A tryptophan on a strand of the target, a DUF2171 domain-containing protein from Thermaceae, meets all three CDR loops of the starting nanobody. Every structure and binding outcome described here is predicted by a computational model of the interface, and none is measured.

Target sequence: MHWQTIDQYEDFQLGTEIVWLSSDGVLRGSISEMAQSPEGTVFWLSCAPFWVKPEAVRHAAAHWKASSFSQPPTHP

Starting nanobody: QVQLVESGGGLVQPGGSLRLSCVASGFTGTFKAANWFRQAPGKEREFVAGVRTETNFIYYADSVKGRFTVSRDDAKNTVYLQMNSLKPEDTGVYYCKRRGPRVWEYLWGQGTQVTVSS

This is the structural model for those sequences.
Amino acid sequence: MHWQTIDQYEDFQLGTEIVWLSSDGVLRGSISEMAQSPEGTVFWLSCAPFWVKPEAVRHAAAHWKASSFSQPPTHP
Amino acid sequence: QVQLVESGGGLVQPGGSLRLSCVASGFTGTFKAANWFRQAPGKEREFVAGVRTETNFIYYADSVKGRFTVSRDDAKNTVYLQMNSLKPEDTGVYYCKRRGPRVWEYLWGQGTQVTVSS
Repeated sequence: MHWQTIDQYEDFQLGTEIVWLSSDGVLRGSISEMAQSPEGTVFWLSCAPFWVKPEAVRHAAAHWKASSFSQPPTHP
Repeated sequence: QVQLVESGGGLVQPGGSLRLSCVASGFTGTFKAANWFRQAPGKEREFVAGVRTETNFIYYADSVKGRFTVSRDDAKNTVYLQMNSLKPEDTGVYYCKRRGPRVWEYLWGQGTQVTVSS
């Protein structure tokens, strides 16, 4: 199997707003390209200089809701 | 034929600085990313720093953050790695990797040696 560009994978598509769960923290961006390689699907993100695996990517809307901070605790 | 040539490596004492260059020759397209990797003897090649060219987003490995800076000169088709506060663990061969326009297009340079030793 050769490399192939794709425009949809699961519920992601080109332009989808995402967060990348990088080793250096959570980075927000969008999907610029998607491709399938012999080793699996990869995303080209606006916030990364290399291909990122879908497992490290979340929809920005879903991440925002799940990672929204509550008010700080009222005690030390 | 497209070729990446790294330069600027050398021997330097701990705490010193070096500036690496990666010049692309024969390249007629636009590249989408330019990255630096390094490989110490007996270790796997590891990502150091890179730039996503269309967004100017720059990403650093934790081990070099705050000490290394990526920059570029598009007119010269050159990407730079400014390395400050060098440590012995920064020793290795530094490689430039660039992504071309198509998903299968990657270019590697031949590398430049950096040795940090007292």

Numbering is sequential along each chain and follows no antibody scheme. The tryptophan is target W44, and it contacts binder K32, A33, R52 and R99. Binder CDR2 lies along the target's S46 to F50 loop, while CDR3 reaches target W3 and W51. The starting nanobody is the initial running best.

Design 1 makes the CDR2 swap Y59->T and is predicted to bind worse. The tyrosine rests against target W20, S22, D24, L27, P49 and F50 and hydrogen-bonds to S23. Threonine is probably too short to cover this largely hydrophobic patch, although the variant cannot be placed reliably.

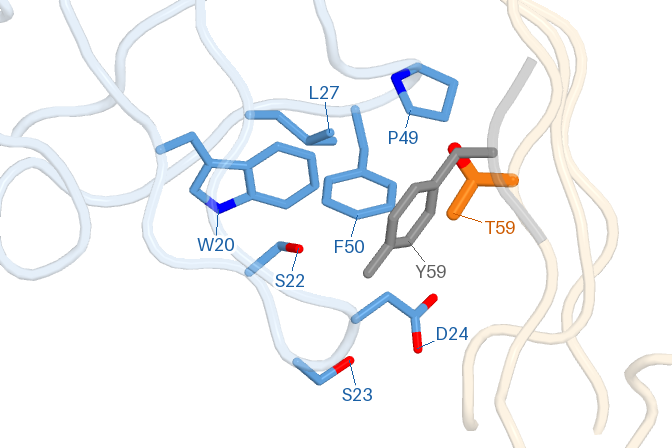
Y59->T near target W20, L27, P49 and F50, with the old side chain gray, the new one orange and target residues blue. Each close-up shows one of several predicted models, with close polar atoms joined by dashes; only those that persist from model to model count as bonds in the text.

Design 2 combines K32->H, N35->F, V51->I and R99->Y, and it underperforms badly in silico. The swaps remove the side chains that form salt bridges with target E33, along with the binder N35 amide that hydrogen-bonds to the target P49 backbone. Either loss could matter, but no dependable complex emerges and no single swap can be blamed.

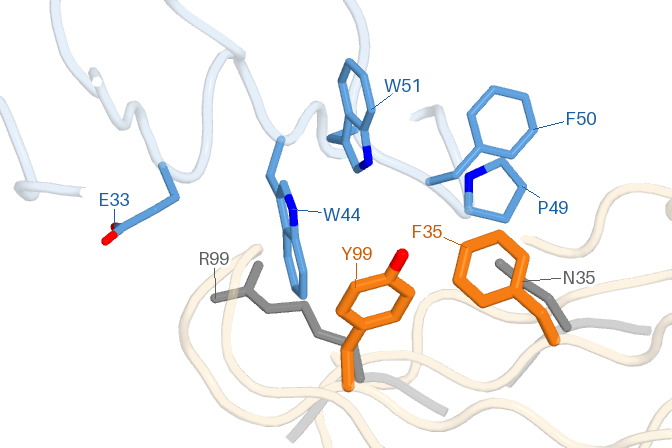
R99->Y and N35->F with target E33, W44, P49, F50 and W51.

With N35->H, R52->V, F57->Y and Y106->W in design 3, the modelled interaction gets much weaker. In the running best, binder R52 hydrogen-bonds to target S32 and the L45 backbone, which a valine side chain cannot do. The bonds from binder N35 to target P49 and from binder Y106 to target W51 are also at risk, though the new geometry is uncertain.

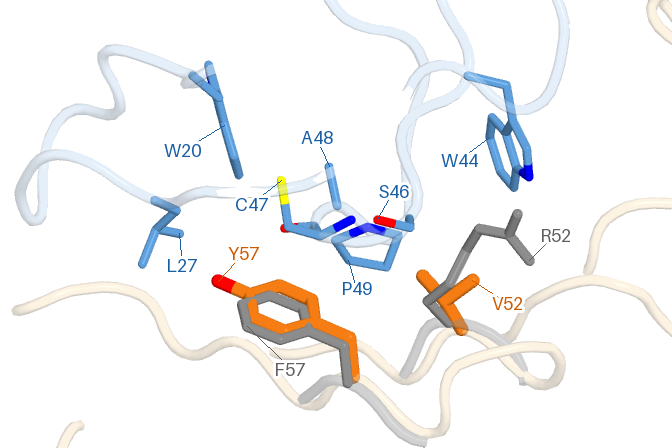
R52->V and F57->Y laid onto the earlier pose, near target L27, W44, C47 and P49.

Design 4 carries W104->K in CDR3 and outperforms the running best in silico. The tryptophan has no stable target contact, whereas the lysine lies against target W3 and W51. Binder R52 also picks up target S46. A slender, positively charged side chain may fit beside these aromatic rings more easily than another bulky ring does. The swap is carried forward.

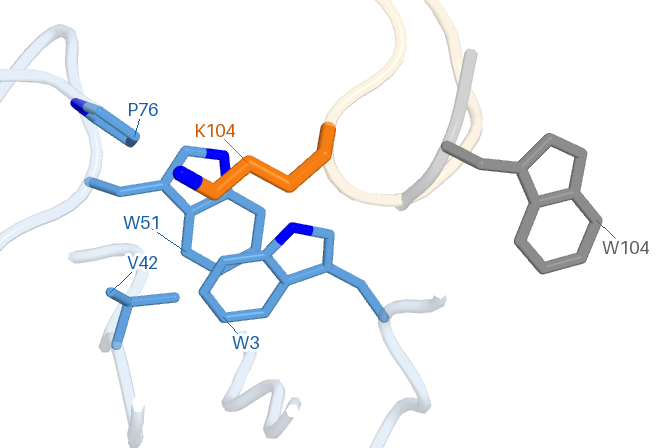
W104->K with target W3, V42, W51 and P76.

Design 5 introduces the neighbouring swap V103->P, and predicted binding is about the same. Proline keeps the valine's contacts with target A35 and W51 but gives up W3 and T5. Binder K104 gains target V42, while binder R52 loses target S46. These changes may roughly cancel, and the running best keeps valine.

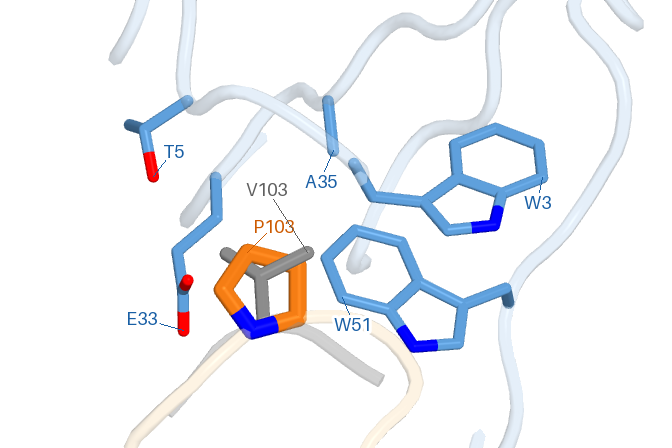
V103->P with target W3, T5, A35 and W51.

Design 6, with V51->F, F57->W, K97->R and Y106->E, is predicted to bind far worse. Beforehand, binder V51 grazes target P49, binder F57 sits against target L27 and C47, and binder Y106 hydrogen-bonds to target W51. Binder K97 has no lasting contact. Larger rings may crowd CDR2, but the model gives no trustworthy arrangement to confirm this.

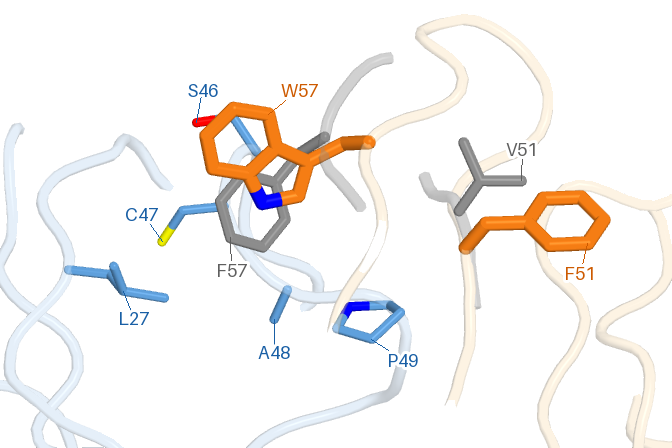
F57->W and V51->F with target L27, C47, A48 and P49.

Design 7 changes CDR3 through R99->L, P101->R, R102->L and V103->P, and the modelled interaction gets stronger. Binder L99 gives up the salt bridge to target E33 and the contact with W51, and settles against W44 and F50. Binder L102 newly reaches target W3, binder P103 adds target V42 to the valine's contacts, and binder R101 only brushes the surface.

Elsewhere, hydrogen bonds to target D24 and the A48 backbone appear, while those to S32 and the S46 backbone disappear. A more hydrophobic loop plausibly suits this aromatic face, but the gain belongs to the group. All four swaps enter the running best.

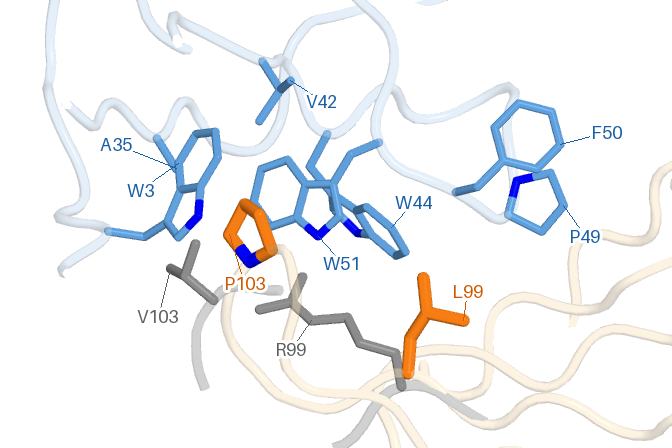
V103->P and R99->L, with the old binder laid onto the new pose, near target W3, V42, W44, F50 and W51.

Design 8 brings together K32->R, A34->V, R101->P and K104->Y, and underperforms by a wide margin in silico. Binder R32 preserves the salt bridge to target E33, and positions 34 and 101 make little or no contact before or after. Binder Y104 touches target M1 and W3 but lacks the salt bridge that K104 now forms with target E39. That loss may contribute, as may contacts lost elsewhere with target W44, A48 and F50.

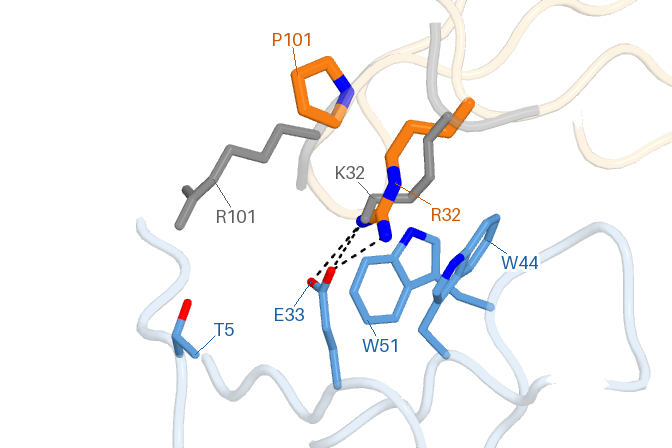
K32->R and R101->P with target T5, E33, W44 and W51.

In design 9, K32->R, R52->N, L99->R and K104->W leave the modelled interaction essentially unchanged. Binder N52 retains the hydrogen bonds to the target L45 and A48 backbone, and positions 32 and 99 keep their partners. The salt bridge to target E39 and some CDR3 packing are lost, perhaps offset by new hydrogen bonds to target W44 and S46. None of the swaps is adopted here.

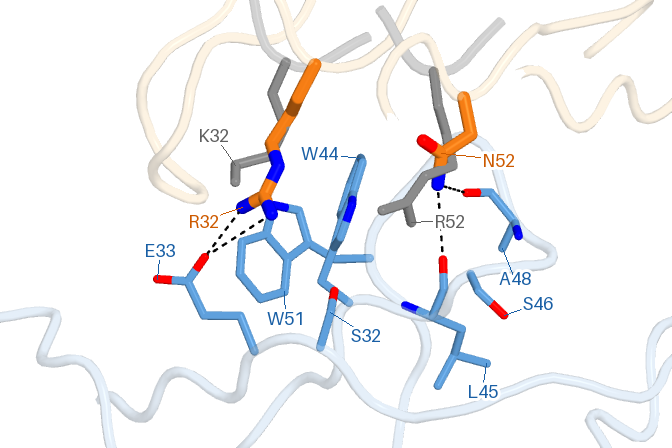
R52->N and K32->R with target E33, W44, L45 and A48.

Design 10 makes the swap P103->G, and predicted binding falls sharply. The proline nestles among target W3, A35, V42 and W51. Glycine offers no side chain to this hydrophobic patch and probably loosens CDR3, which may be why the model finds no convincing placement.

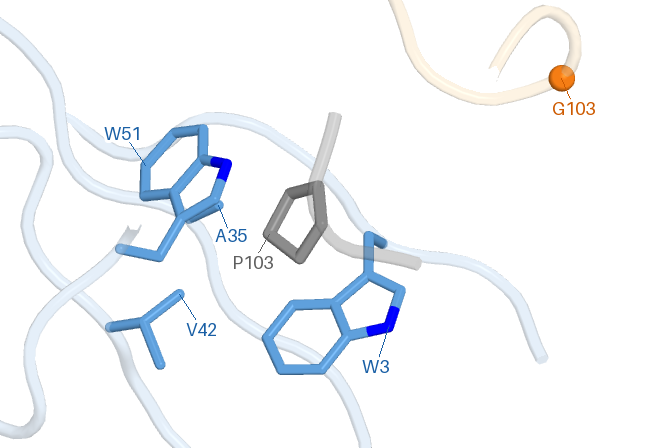
P103->G laid onto the earlier pose, among target W3, A35, V42 and W51.

Design 11 places N35->E in CDR1 and is predicted to bind much worse. The asparagine hydrogen-bonds to the backbone of target P49, whose carbonyl needs a donor. Charged glutamate cannot supply one and would sit near the nonpolar P49 and F50. This explanation is an inference, since the variant's position is unresolved.

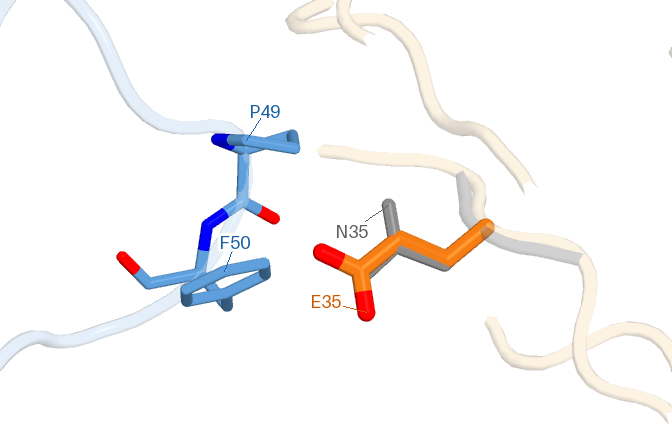
N35->E laid onto the earlier pose, beside target P49 and F50.

Design 12, carrying L102->M in CDR3, performs on a par with the running best in silico. Methionine keeps the leucine's contact with target W3 and extends to Q4 and T5. The wider reach brings no evident benefit, and leucine stays.

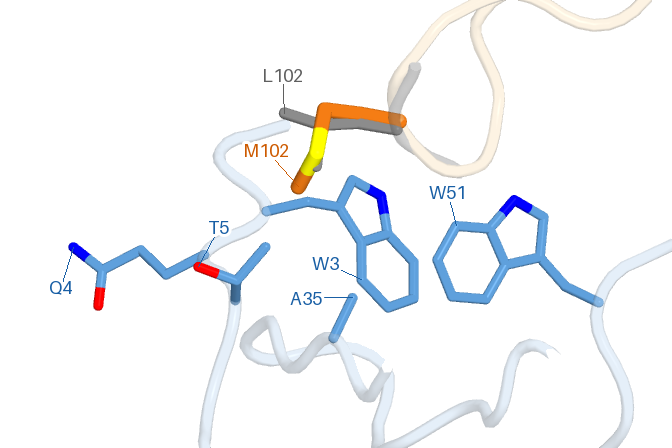
L102->M with target W3, Q4, T5 and W51.

With L102->V in design 13, the modelled interaction weakens. Valine loses target W3 and only skims W51, and binder Y59 loses its contact with target F50. The shorter side chain, branched close to the backbone, may reach less well or alter the loop's shape.

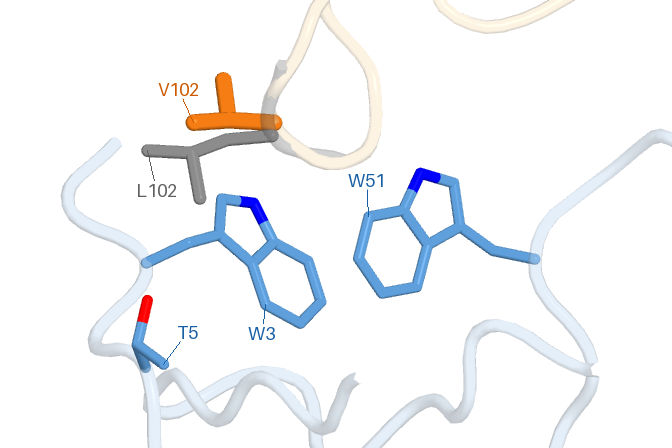
L102->V with target W3, T5 and W51.

Design 14 has F57->L in CDR2 and underperforms in silico. Both side chains lie against target C47, so the contacts do not explain the difference. A flat ring may simply cover this stretch of loop better.

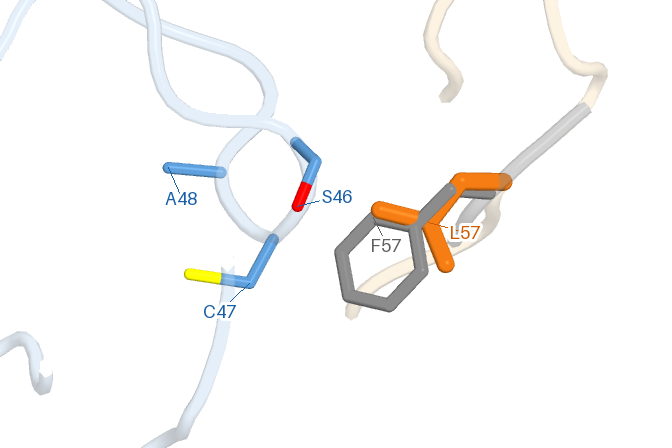
F57->L with target S46, C47 and A48.

Design 15 takes R52->N on its own and is predicted to bind better. Asparagine sheds the arginine's packing against target S46, A48 and P49, but holds on to W44 and the hydrogen bonds to the L45 and A48 backbone. Binder T55 regains its bond to the target S46 backbone, and binder E54 bonds to target W44, despite nearing the like charge of E33. Binder L102 loosens its contact with target W3. The compact amide may let CDR2 sit closer while satisfying the same backbone groups. This design becomes the running best.

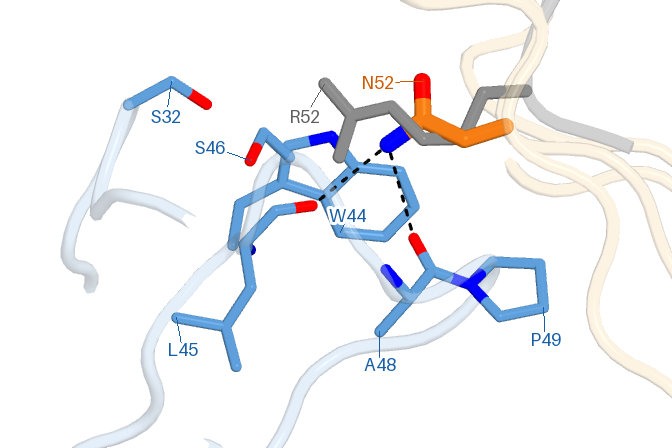
R52->N with target W44, L45, S46 and A48.

Design 16 combines V51->I, N52->R, T55->Q and Y59->I, and the modelled interaction becomes far weaker. These CDR2 swaps undo the preceding change, replace the threonine bonded to target S46, and remove the tyrosine that covers the target W20 patch and bonds to S22 and D24. The new contacts are unknown, but the result agrees with the single swaps at binder positions 52 and 59.

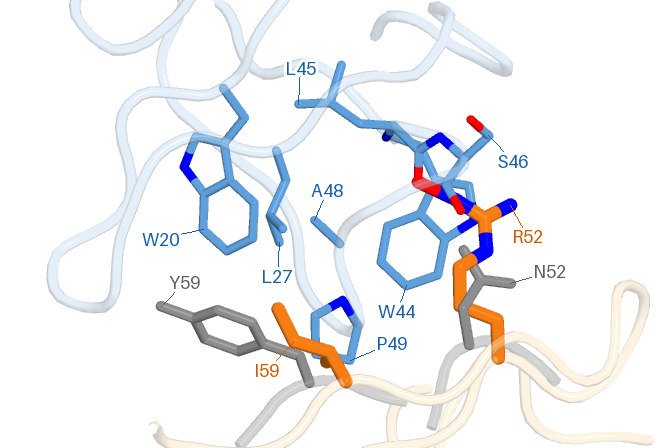
Y59->I and N52->R with target W20, L27, W44 and P49.

Design 17 makes the swap L102->N and is predicted to bind worse. The leucine now lies only lightly against target W3, T5 and W51. Asparagine retains just a faint touch on W51, and binder P103 loses target V42. Together with the methionine and valine results, this suggests that a longer nonpolar side chain helps position CDR3.

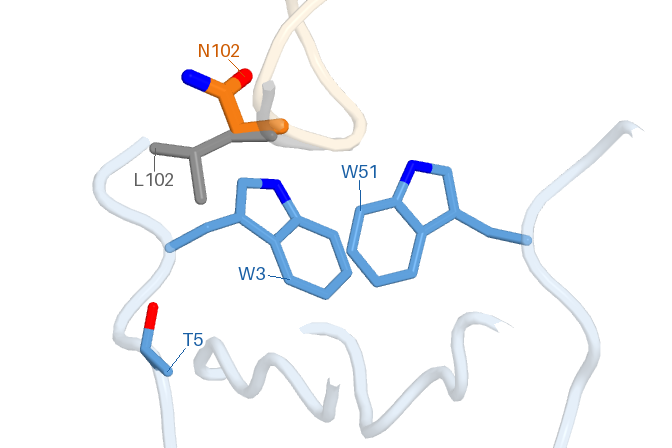
L102->N with target W3, T5 and W51.

Design 18, with A33->G, N35->M, R101->N and L102->G, underperforms heavily in silico. Binder G33 keeps little of the alanine's contact with target W44 and P49. Binder M35 meets target P49 and F50 but loses the backbone hydrogen bond. Positions 101 and 102 remain marginal, and binder K32 gains target W51. The CDR1 losses and the flexibility of the glycines are plausible causes that cannot be separated.

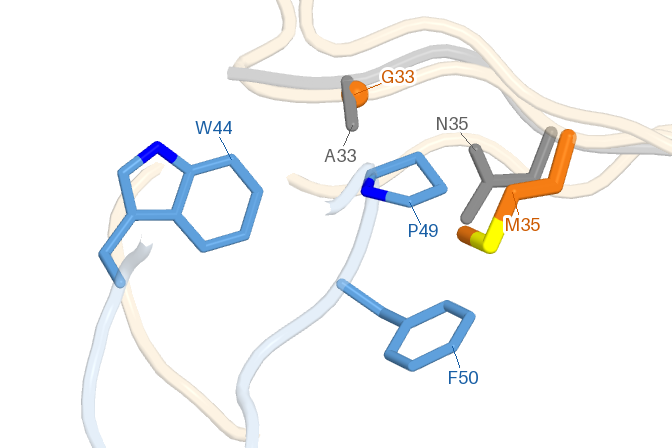
N35->M and A33->G with target W44, P49 and F50.

The overall best is design 15, which carries R52->N, R99->L, P101->R, R102->L, V103->P and W104->K. It is predicted to bind far better than the starting nanobody, and its interface is modelled with confidence.

Final sequence: QVQLVESGGGLVQPGGSLRLSCVASGFTGTFKAANWFRQAPGKEREFVAGVNTETNFIYYADSVKGRFTVSRDDAKNTVYLQMNSLKPEDTGVYYCKRLGRLPKEYLWGQGTQVTVSS

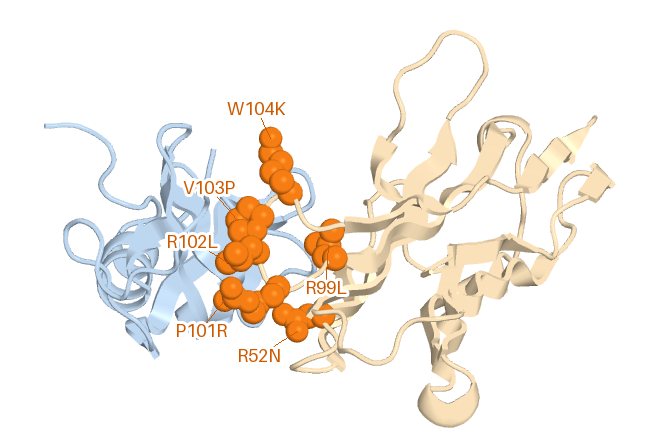
The whole final complex, with the target pale blue, the binder pale orange and side chains that differ from the start as orange spheres.

Against this target, the predictions favor a binder that covers the aromatic surface and hydrogen-bonds to the backbone from target L45 to P49. Small polar side chains at binder N35, N52 and T55 supply those bonds. Aromatic rings are preferred at binder 57 and 59, with Y59 spanning the patch around target W20 and F50. Nonpolar A33 and L99 sit on target W44, although the evidence for each comes from combined swaps. Binder 103 suits proline or valine, and 102 suits leucine or methionine. Binder K32 pairs with target E33, and lysine is favored over tryptophan at 104, where it lies on target W3 and can pair with E39.

The predictions disfavor glutamate at binder 35, leucine at 57, threonine at 59, valine or asparagine at 102, and glycine at 103. They also argue for leaving binder N35 in place, since every design that replaces it is predicted to bind far worse.